Engineer: The target is a TIR domain-containing protein from Gammaproteobacteria: MKIFVSYTTRDSIINHQSLAALVEPISIFGKPFIDLIHNDSEDKQARVESELKESNILLLLRTNSIQYSKWVKWEVTTALNLGIPIKMINVENMMPTNSQLIAAIQG

The starting nanobody, numbered sequentially along its chain, is: QWQLVESGGGLVQAGGSLRLSCTASGFTFSEKIMGWYRQTAGNEREWVAFINTYGRTLYADSVKGRFTISRDNAKNTVYLQMNSLKPEDTAVYYCAAMTQTKLPPSWGQGTPVTVSS

Folding the sequences together gives this model.
């Protein structure tokens, strides 16, 4: 199972270190794709498109600035059009706990 | 039909240990994420531990370092070794089997654990 993680770095709580901490708990349920962590390709946009289209779940980290990200809007719209389930977690001042991640992925 | 049968629960003194077992039938055990949940009266079931098909484990913070999940694919069995038990661990413990995308998990009937002070 492939789990595509959608987020914006417009909110400073979302960064390389905080995203990396999500890899282990998500890996119980599937293979995570986090663009900032996993995308080493020469054409990064094409890589994001292929990973999303092959994914089974889009996990959305909904932070305060999420609505201003055209990239996130595209990812969400694409998932809806492809029938890929979208799982949301509201993220304000703290990254999700393992319990919140599990509840979102299972819900 | 999928079946999950929990065993090994009982009454134990605080600081003691118990080993729970869950035997599965009716599905390909090696292809499922296995887990333990627990439920106290009036509350929703809460996860305790998971083990995936590759043997990766994840624990709730409240049990980390005290509980160990393991699986034996040859016996279609998942285990929960519970050490240093506390009264707060008193609950009915449920085994769960799930595909990566199927929710809710398939549930067993549960095995009660009571930890006395």
């Amino acid at each position: 199972m492939k789990i595509f993680v959608s987020y914006t770095t417009r909110d400073s709580i979302i960064n390389h270190q905080s995203l990396a901490a999500l890899v282990e708990p998500i890996s119980i349920f599937g293979k995570p794709f986090i663009d900032l962590i996993h995308n080493d390709s020469e054409d990064k946009q094409a890589r994001v498109e292929s990973e999303l289209k092959e994914s089974n779940i889009l996990l959305l980290l909904r932070t305060n600035s999420i609505q201003y990200s055209k990239w996130v809007k595209w990812e969400v719209t694409t998932a809806l059009n492809l029938g890929i389930p979208i799982k949301m977690i509201n993220v304000e001042n703290m990254m999700p706990t393992n319990s919140q991640l599990i509840a979102a992925i299972q819900g | 039909q999928w079946q999950l049968v929990e065993s090994g629960g009982g009454l134990v003194q605080a600081g003691g240990s118990l080993r729970l077992s869950c035997t599965a039938s009716g599905f390909t055990f090696s292809e499922k994420i296995m887990g333990w949940y627990r439920q106290t009266a009036g509350n929703e079931r809460e996860w305790v531990a998971f083990i995936n098909t590759y043997g990766r484990t994840l624990y709730a913070d409240s049990v980390k370092g005290r509980f160990t999940i393991s699986r034996d694919n040859a016996k279609n069995t998942v285990y929960l070794q519970m050490n240093s038990l506390k009264p707060e661990d008193t609950a009915v413990y449920y085994c769960a089997a799930m595909t990566q995308t199927k929710l809710p998990p398939s549930w067993g009937q549960g095995t009660p654990v009571t930890v006395s002070s």

Analyst: None of these binders has been made or tested, so all structures and binding effects are predictions.

Engineer: The first mutant combines I33M and P104T. In CDR1, I33 rests against the target's I28 and F29, while P104 in CDR3 has no steady contact. Is it a stronger binder?

Analyst: Yes, it is predicted to be stronger, and it becomes the baseline. M33 keeps the same partners, and T104 makes no lasting contact. The binder's L103 picks up target M1 and F29 as T101 leaves M1, and the backbone of its Y59 hydrogen-bonds to target N98. CDR3 may be settling differently, but neither change can be credited alone.

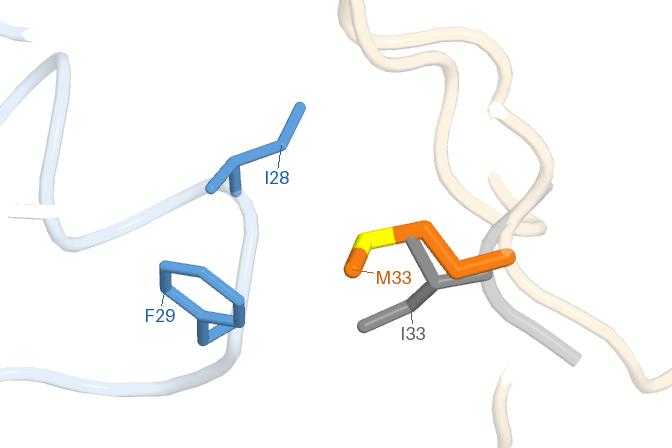
I33M is shown beside target I28 and F29, with the old side chain gray, the new one orange and target residues blue. Dashes in these pictures mark polar contacts in a single prediction; a bond that most other predictions lack is treated as absent in the text.

Engineer: Is T104R likely to harm binding, given that T104 has no regular partner on the target?

Analyst: No, it is predicted to be neutral, and the baseline stays. Arginine finds no steady partner either, which suggests room for a long, charged side chain.

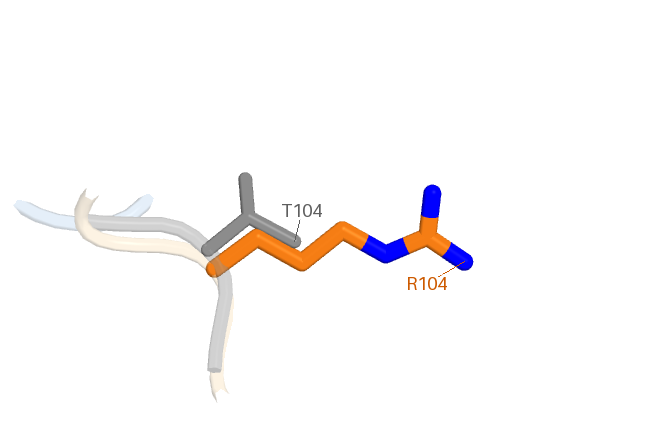
T104R is shown with no target residue near enough to draw.

Engineer: How does binding shift, if at all, with K32Y and M33I? K32 has no stable contact, and M33 lies against target I28 and F29.

Analyst: Predicted binding shifts upward, and both changes enter the baseline. Y32 has no stable contact either, and the restored I33 covers the same hydrophobic pair. The binder's N52 gains a hydrogen bond to the backbone of target S27, while L58 loses target I102 and Y59 loses its bond. Tyrosine might help shape CDR1, but its effect can't be separated from the return to isoleucine.

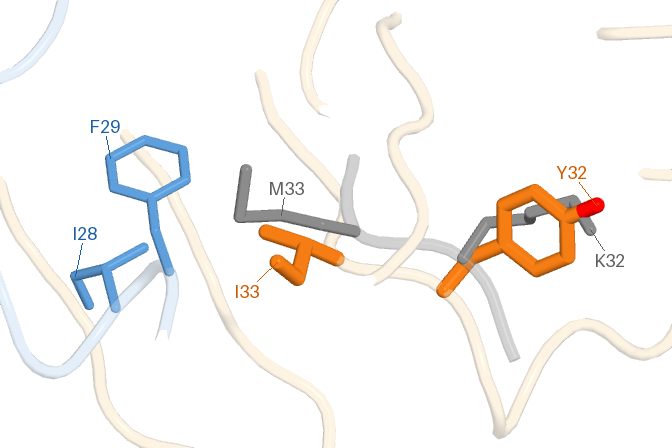
M33I and K32Y are shown with target I28 and F29.

Engineer: In CDR3, Q100 now leans on target M1, and P105 on target Q106. Does Q100L with P105H make a stronger binder?

Analyst: No, a far weaker one in the predictions. L100 reaches target M1, F29 and I105, but H105 loses steady contact. The binder's Y37 and the backbone of L103 both lose hydrogen bonds to target Q106, and L103 leaves target F29. The added hydrophobic contact apparently can't make up for those losses.

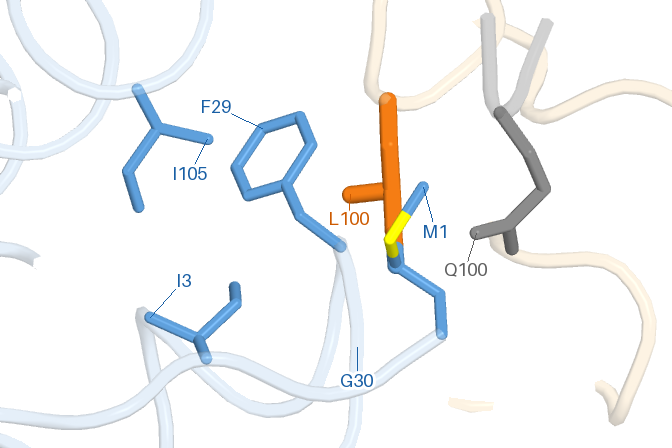
Q100L is shown near target M1, F29 and I105, with the old binder laid onto the new pose.

Engineer: Is L58T with Q100M likely to be harmful? L58 in CDR2 touches target E24, P25, I28 and N98, and Q100 touches target M1.

Analyst: Yes, it is predicted to be very harmful. T58 keeps only P25 and I28, and M100 trades M1 for target F29, although the binder's Y59 regains its backbone bond to N98. The smaller, more polar threonine may cover the surface less well, but either change could be responsible.

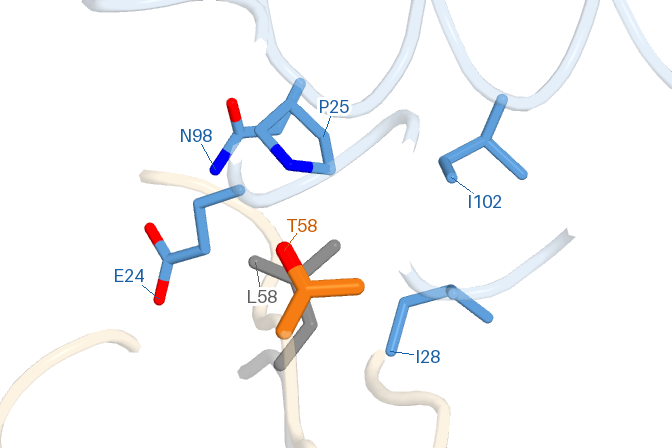
L58T is shown with target E24, P25, I28, N98 and I102.

Engineer: What happens to binding with I33R alone, replacing the isoleucine that sits on target I28 and F29?

Analyst: Modelled binding falls steeply. R33 hydrogen-bonds to the backbone of both residues and still lies against F29, but no longer against I28. The binder's M98 also gains F29, and the Y59 backbone bonds to target N98. Burying a charge on this hydrophobic patch probably costs more than the new bonds return.

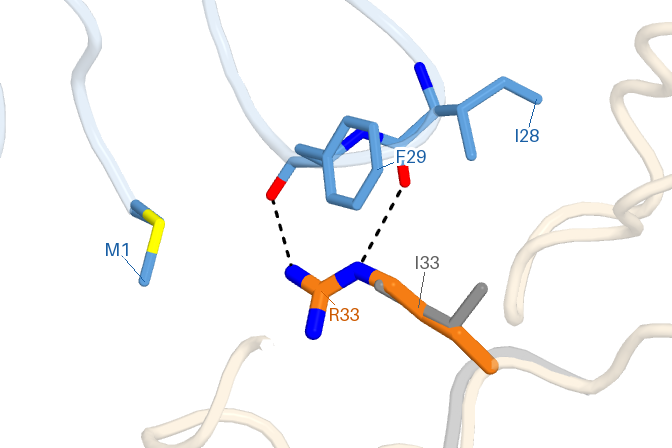
I33R is shown with target M1, I28 and F29.

Engineer: Is a mutant with F50L and L58I stronger? In CDR2, F50 nestles against target I28, F29 and I102, and L58 against target E24, P25, I28 and N98.

Analyst: No, it is predicted to be weaker. L50 keeps the same partners, while I58 holds P25 and I28, gains I102 and drops E24 and N98. Leucine may fill the space between the target's helices less fully than an aromatic ring, though the different branching at 58 could also matter.

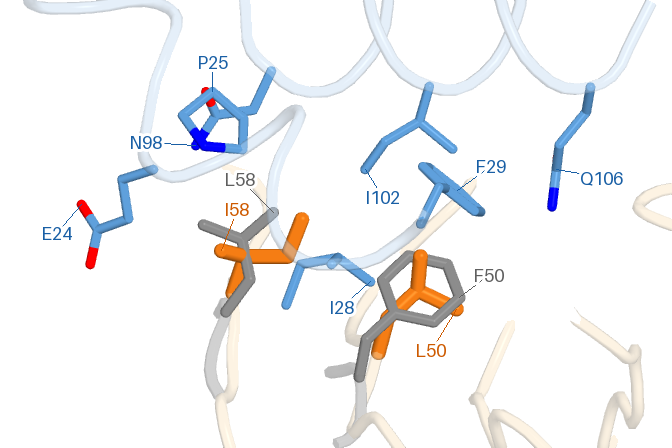
L58I and F50L are shown with target residues including P25, I28, F29 and I102.

Engineer: T99 in CDR3 makes no consistent contact with the target. Is T99S likely to hurt?

Analyst: No, it is predicted to help, and it joins the baseline. S99 makes no consistent contact either, but the binder's T104 now hydrogen-bonds to the backbone of target Q106. Removing threonine's methyl group may let the loop settle into a better position, so the benefit looks indirect.

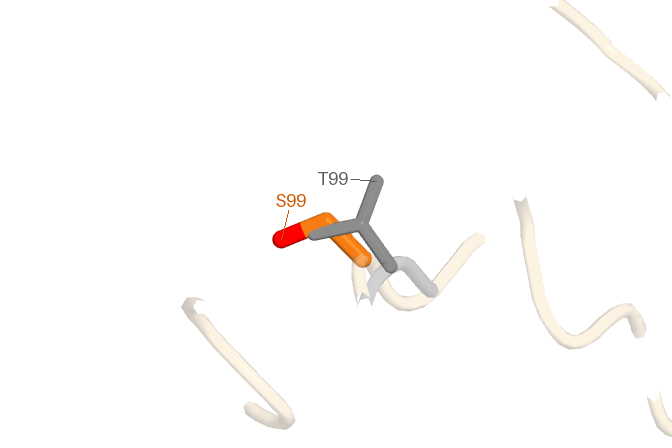
T99S is shown with no target residue within drawing range.

Engineer: With T104 now bonded to the backbone of target Q106, does T104R shift binding?

Analyst: Computed binding hardly shifts, so threonine stays. R104 bonds to the backbone of target G107 instead, and one bond plausibly substitutes for the other.

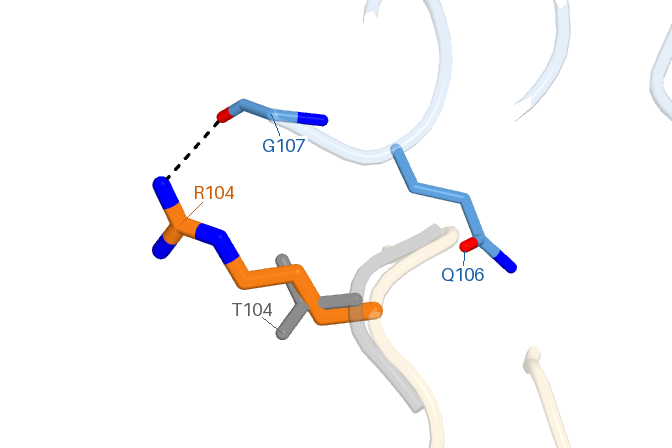
T104R is shown with target Q106 and G107.

Engineer: In CDR3, M98 only grazes target Q106, while P105 rests against it. Do M98V and P105M give a stronger binder?

Analyst: No, predicted binding is weaker. Both new residues just brush Q106, and the binder's L103 loses its packing and backbone bond there. Framework W47 also loses its bond to target S99, though F50 gains Q106 and L58 gains target N98 and I102. Proline's rigidity may hold L103 in place, but this pair doesn't isolate that.

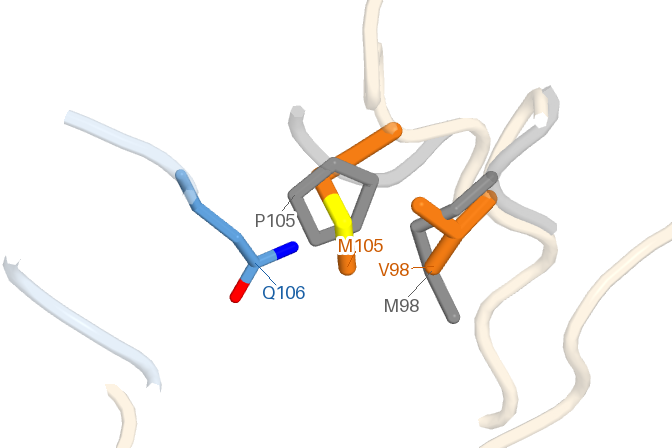
P105M and M98V are shown with target Q106.

Engineer: Would R56L with P105Q be harmful? R56 in CDR2 skims target S27 and I28, and P105 sits against target Q106.

Analyst: Yes, it is expected to weaken binding. L56 settles against target E24, S27 and I28, and Q105 hydrogen-bonds to Q106. The binder's L58 and M98 gain target N98 and F29, respectively. Yet L103 loses its hold on Q106, including the backbone bond, and T104 loses its bond too. That again fits a structural role for proline, although R56L may contribute.

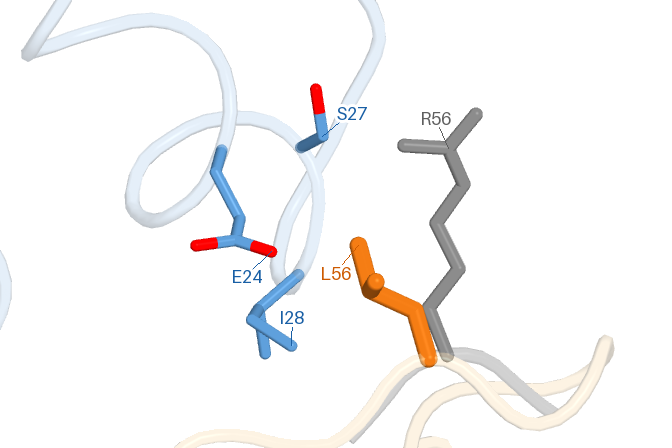
R56L is shown with target E24, S27 and I28.

Engineer: T101 in CDR3 makes only glancing contact with target M1. Which way does binding move, if at all, with T101Y?

Analyst: It stays about level in the predictions, and the baseline is unchanged. Y101 has no steady contact, so this position probably contributes little directly.

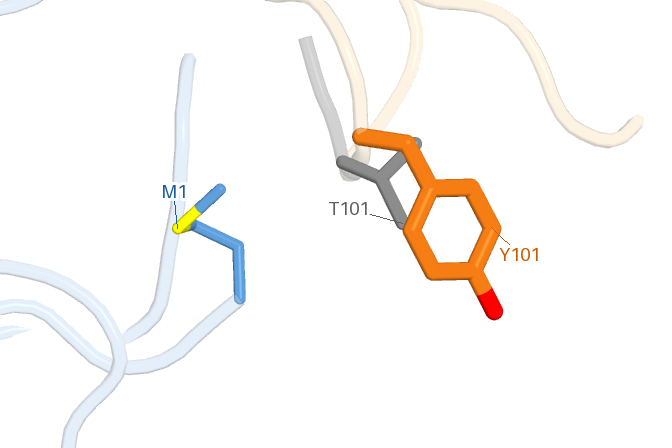
T101Y is shown with target M1.

Engineer: Is Q100F with L103Y stronger? Q100 now just brushes target M1. L103 lies across target M1, F29 and Q106, with its backbone bonded to Q106.

Analyst: No, it is predicted to be far weaker. F100 presses on M1. Y103 keeps leucine's packing partners, adds target I105 and bonds to the backbone of F29, but the bond to Q106 is gone. The bulky rings may distort the loop's fit, though the contacts alone don't explain so large a drop.

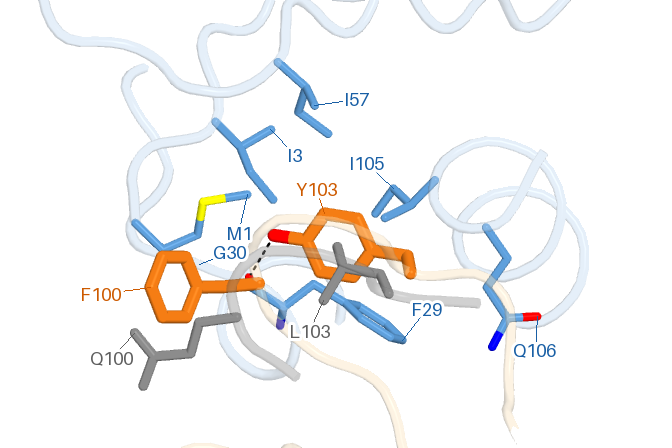
L103Y and Q100F are shown with target residues including M1, F29, I105 and Q106.

Engineer: Is L58Y with Q100L likely to do harm? In this baseline, L58 touches target P25 and I28, and Q100 grazes target M1.

Analyst: Yes, the predicted harm is large, and no reliable binding arrangement emerges to read contacts from. Tyrosine might crowd the target helix, but Q100L also appears in an earlier, much weaker mutant, so the cause remains open.

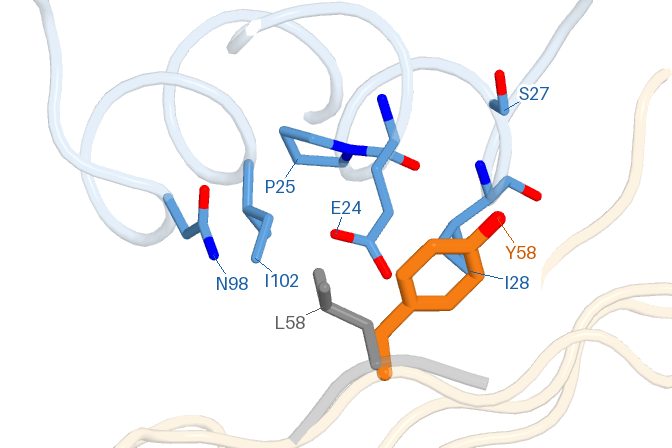
L58Y is shown near target P25, I28 and N98, with the mutant laid onto the earlier design's pose.

Engineer: How does binding respond to L58E with T101I? L58 rests on target P25 and I28, and T101 scarcely reaches target M1.

Analyst: Predicted binding drops sharply, and the nanobody's placement is uncertain. Glutamate would bring a negative charge to a nonpolar patch near the target's own E24. That is a plausible cost, but T101I can't be excluded.

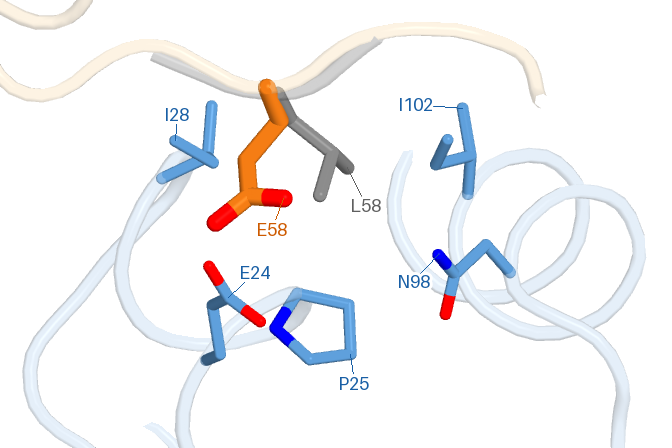
L58E is shown near target E24, P25 and I28, with the mutant overlaid on the earlier design's pose.

Engineer: Does M98H alone make a stronger binder? The methionine has only light contact with target Q106.

Analyst: No, it is computed to be far weaker, with no dependable pose. That light contact doesn't explain the loss. Methionine may support the base of CDR3 in a way that a rigid, more polar histidine cannot.

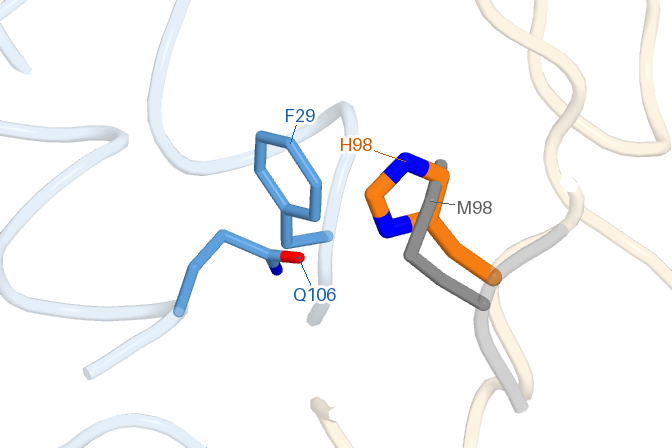
M98H is shown with target F29 and Q106.

Engineer: N52 in CDR2 hydrogen-bonds to the backbone of target S27 and touches target I28. Is N52F likely to be harmful?

Analyst: Yes, severely so in the predictions, and the complex can't be placed with confidence. Phenylalanine's side chain can't make that bond, and it is probably too large to sit so close to the target's backbone.

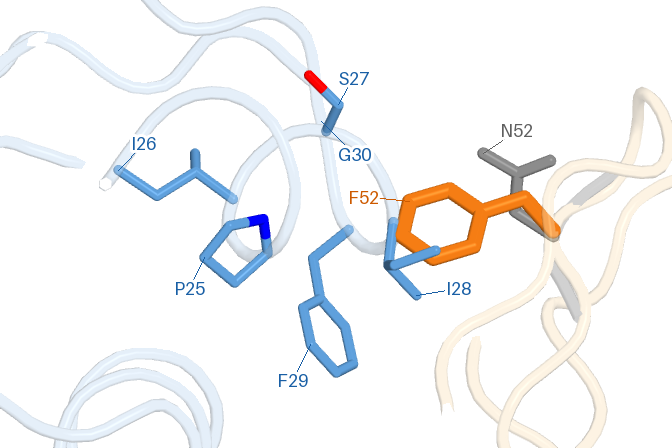
N52F is shown near target S27, I28 and F29, with the mutant superimposed on the earlier design's pose.

Engineer: Does binding shift with F50Y? F50 sits against target I28, F29 and I102.

Analyst: It is predicted to shift downward. Y50 keeps those partners and adds a hydrogen bond to target Q106, while L58 gains target N98 and I102, and M98 gains F29. However, the binder's W47 loses its bond to target S99, L103 stops packing against Q106, and T104 loses its bond there. Accommodating the hydroxyl seems to disturb the surrounding fit.

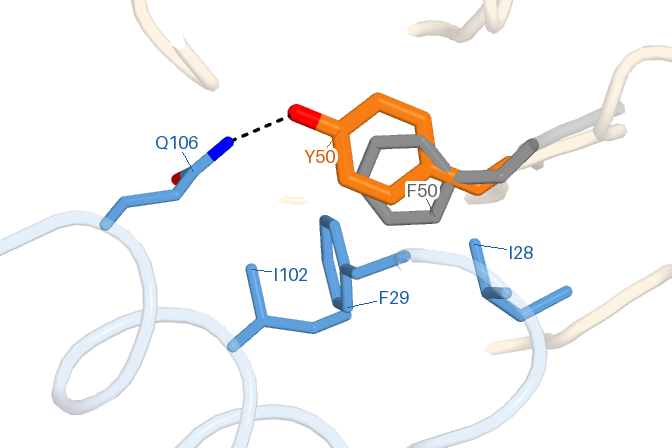
F50Y is shown with target I28, F29, I102 and Q106.

Engineer: Which design is best overall?

Analyst: The baseline carrying K32Y, T99S and P104T. It is predicted to bind far better than the start, with a confidently modelled interface. Its sequence is: QWQLVESGGGLVQAGGSLRLSCTASGFTFSEYIMGWYRQTAGNEREWVAFINTYGRTLYADSVKGRFTISRDNAKNTVYLQMNSLKPEDTAVYYCAAMSQTKLTPSWGQGTPVTVSS

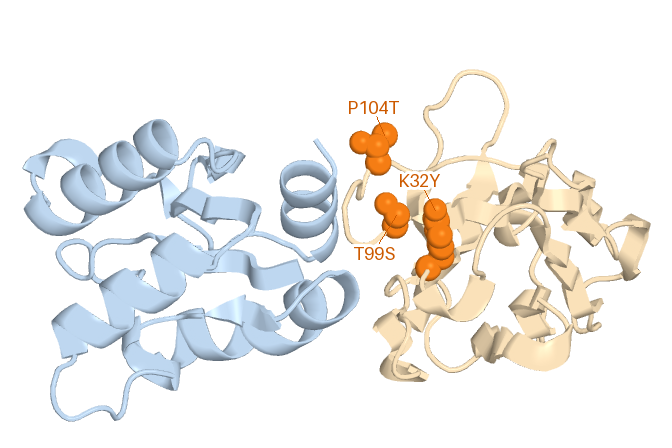
The whole final complex is shown with the target pale blue, the binder pale orange and the side chains changed by K32Y, T99S and P104T as orange spheres.

Engineer: What does this target want from a binder?

Analyst: The predictions favor closely fitted hydrophobic side chains over the target's P25, I28, F29 and I102, supplied by the binder's I33, F50 and L58, with L103 covering target M1, F29 and Q106. Hydrogen bonds surround that patch. The binder's small, polar N52 meets the backbone of target S27, and its aromatic W47 bonds to target S99 while lying along that helix. Target Q106 is held by the binder's Y37, L103 backbone and T104, with P105 packed alongside.

They also favor serine at binder position 99, probably for loop shape, and keeping M98. Tyrosine at 101 and arginine at 104 are tolerated. They disfavor arginine at 33, histidine at 98, phenylalanine at 52 and an added hydroxyl at 50. Every mutant replacing L58, Q100 or P105 also fares worse, though always with a second change present. Above all, the predictions favor preserving the hold on target Q106 over trading it for extra contacts.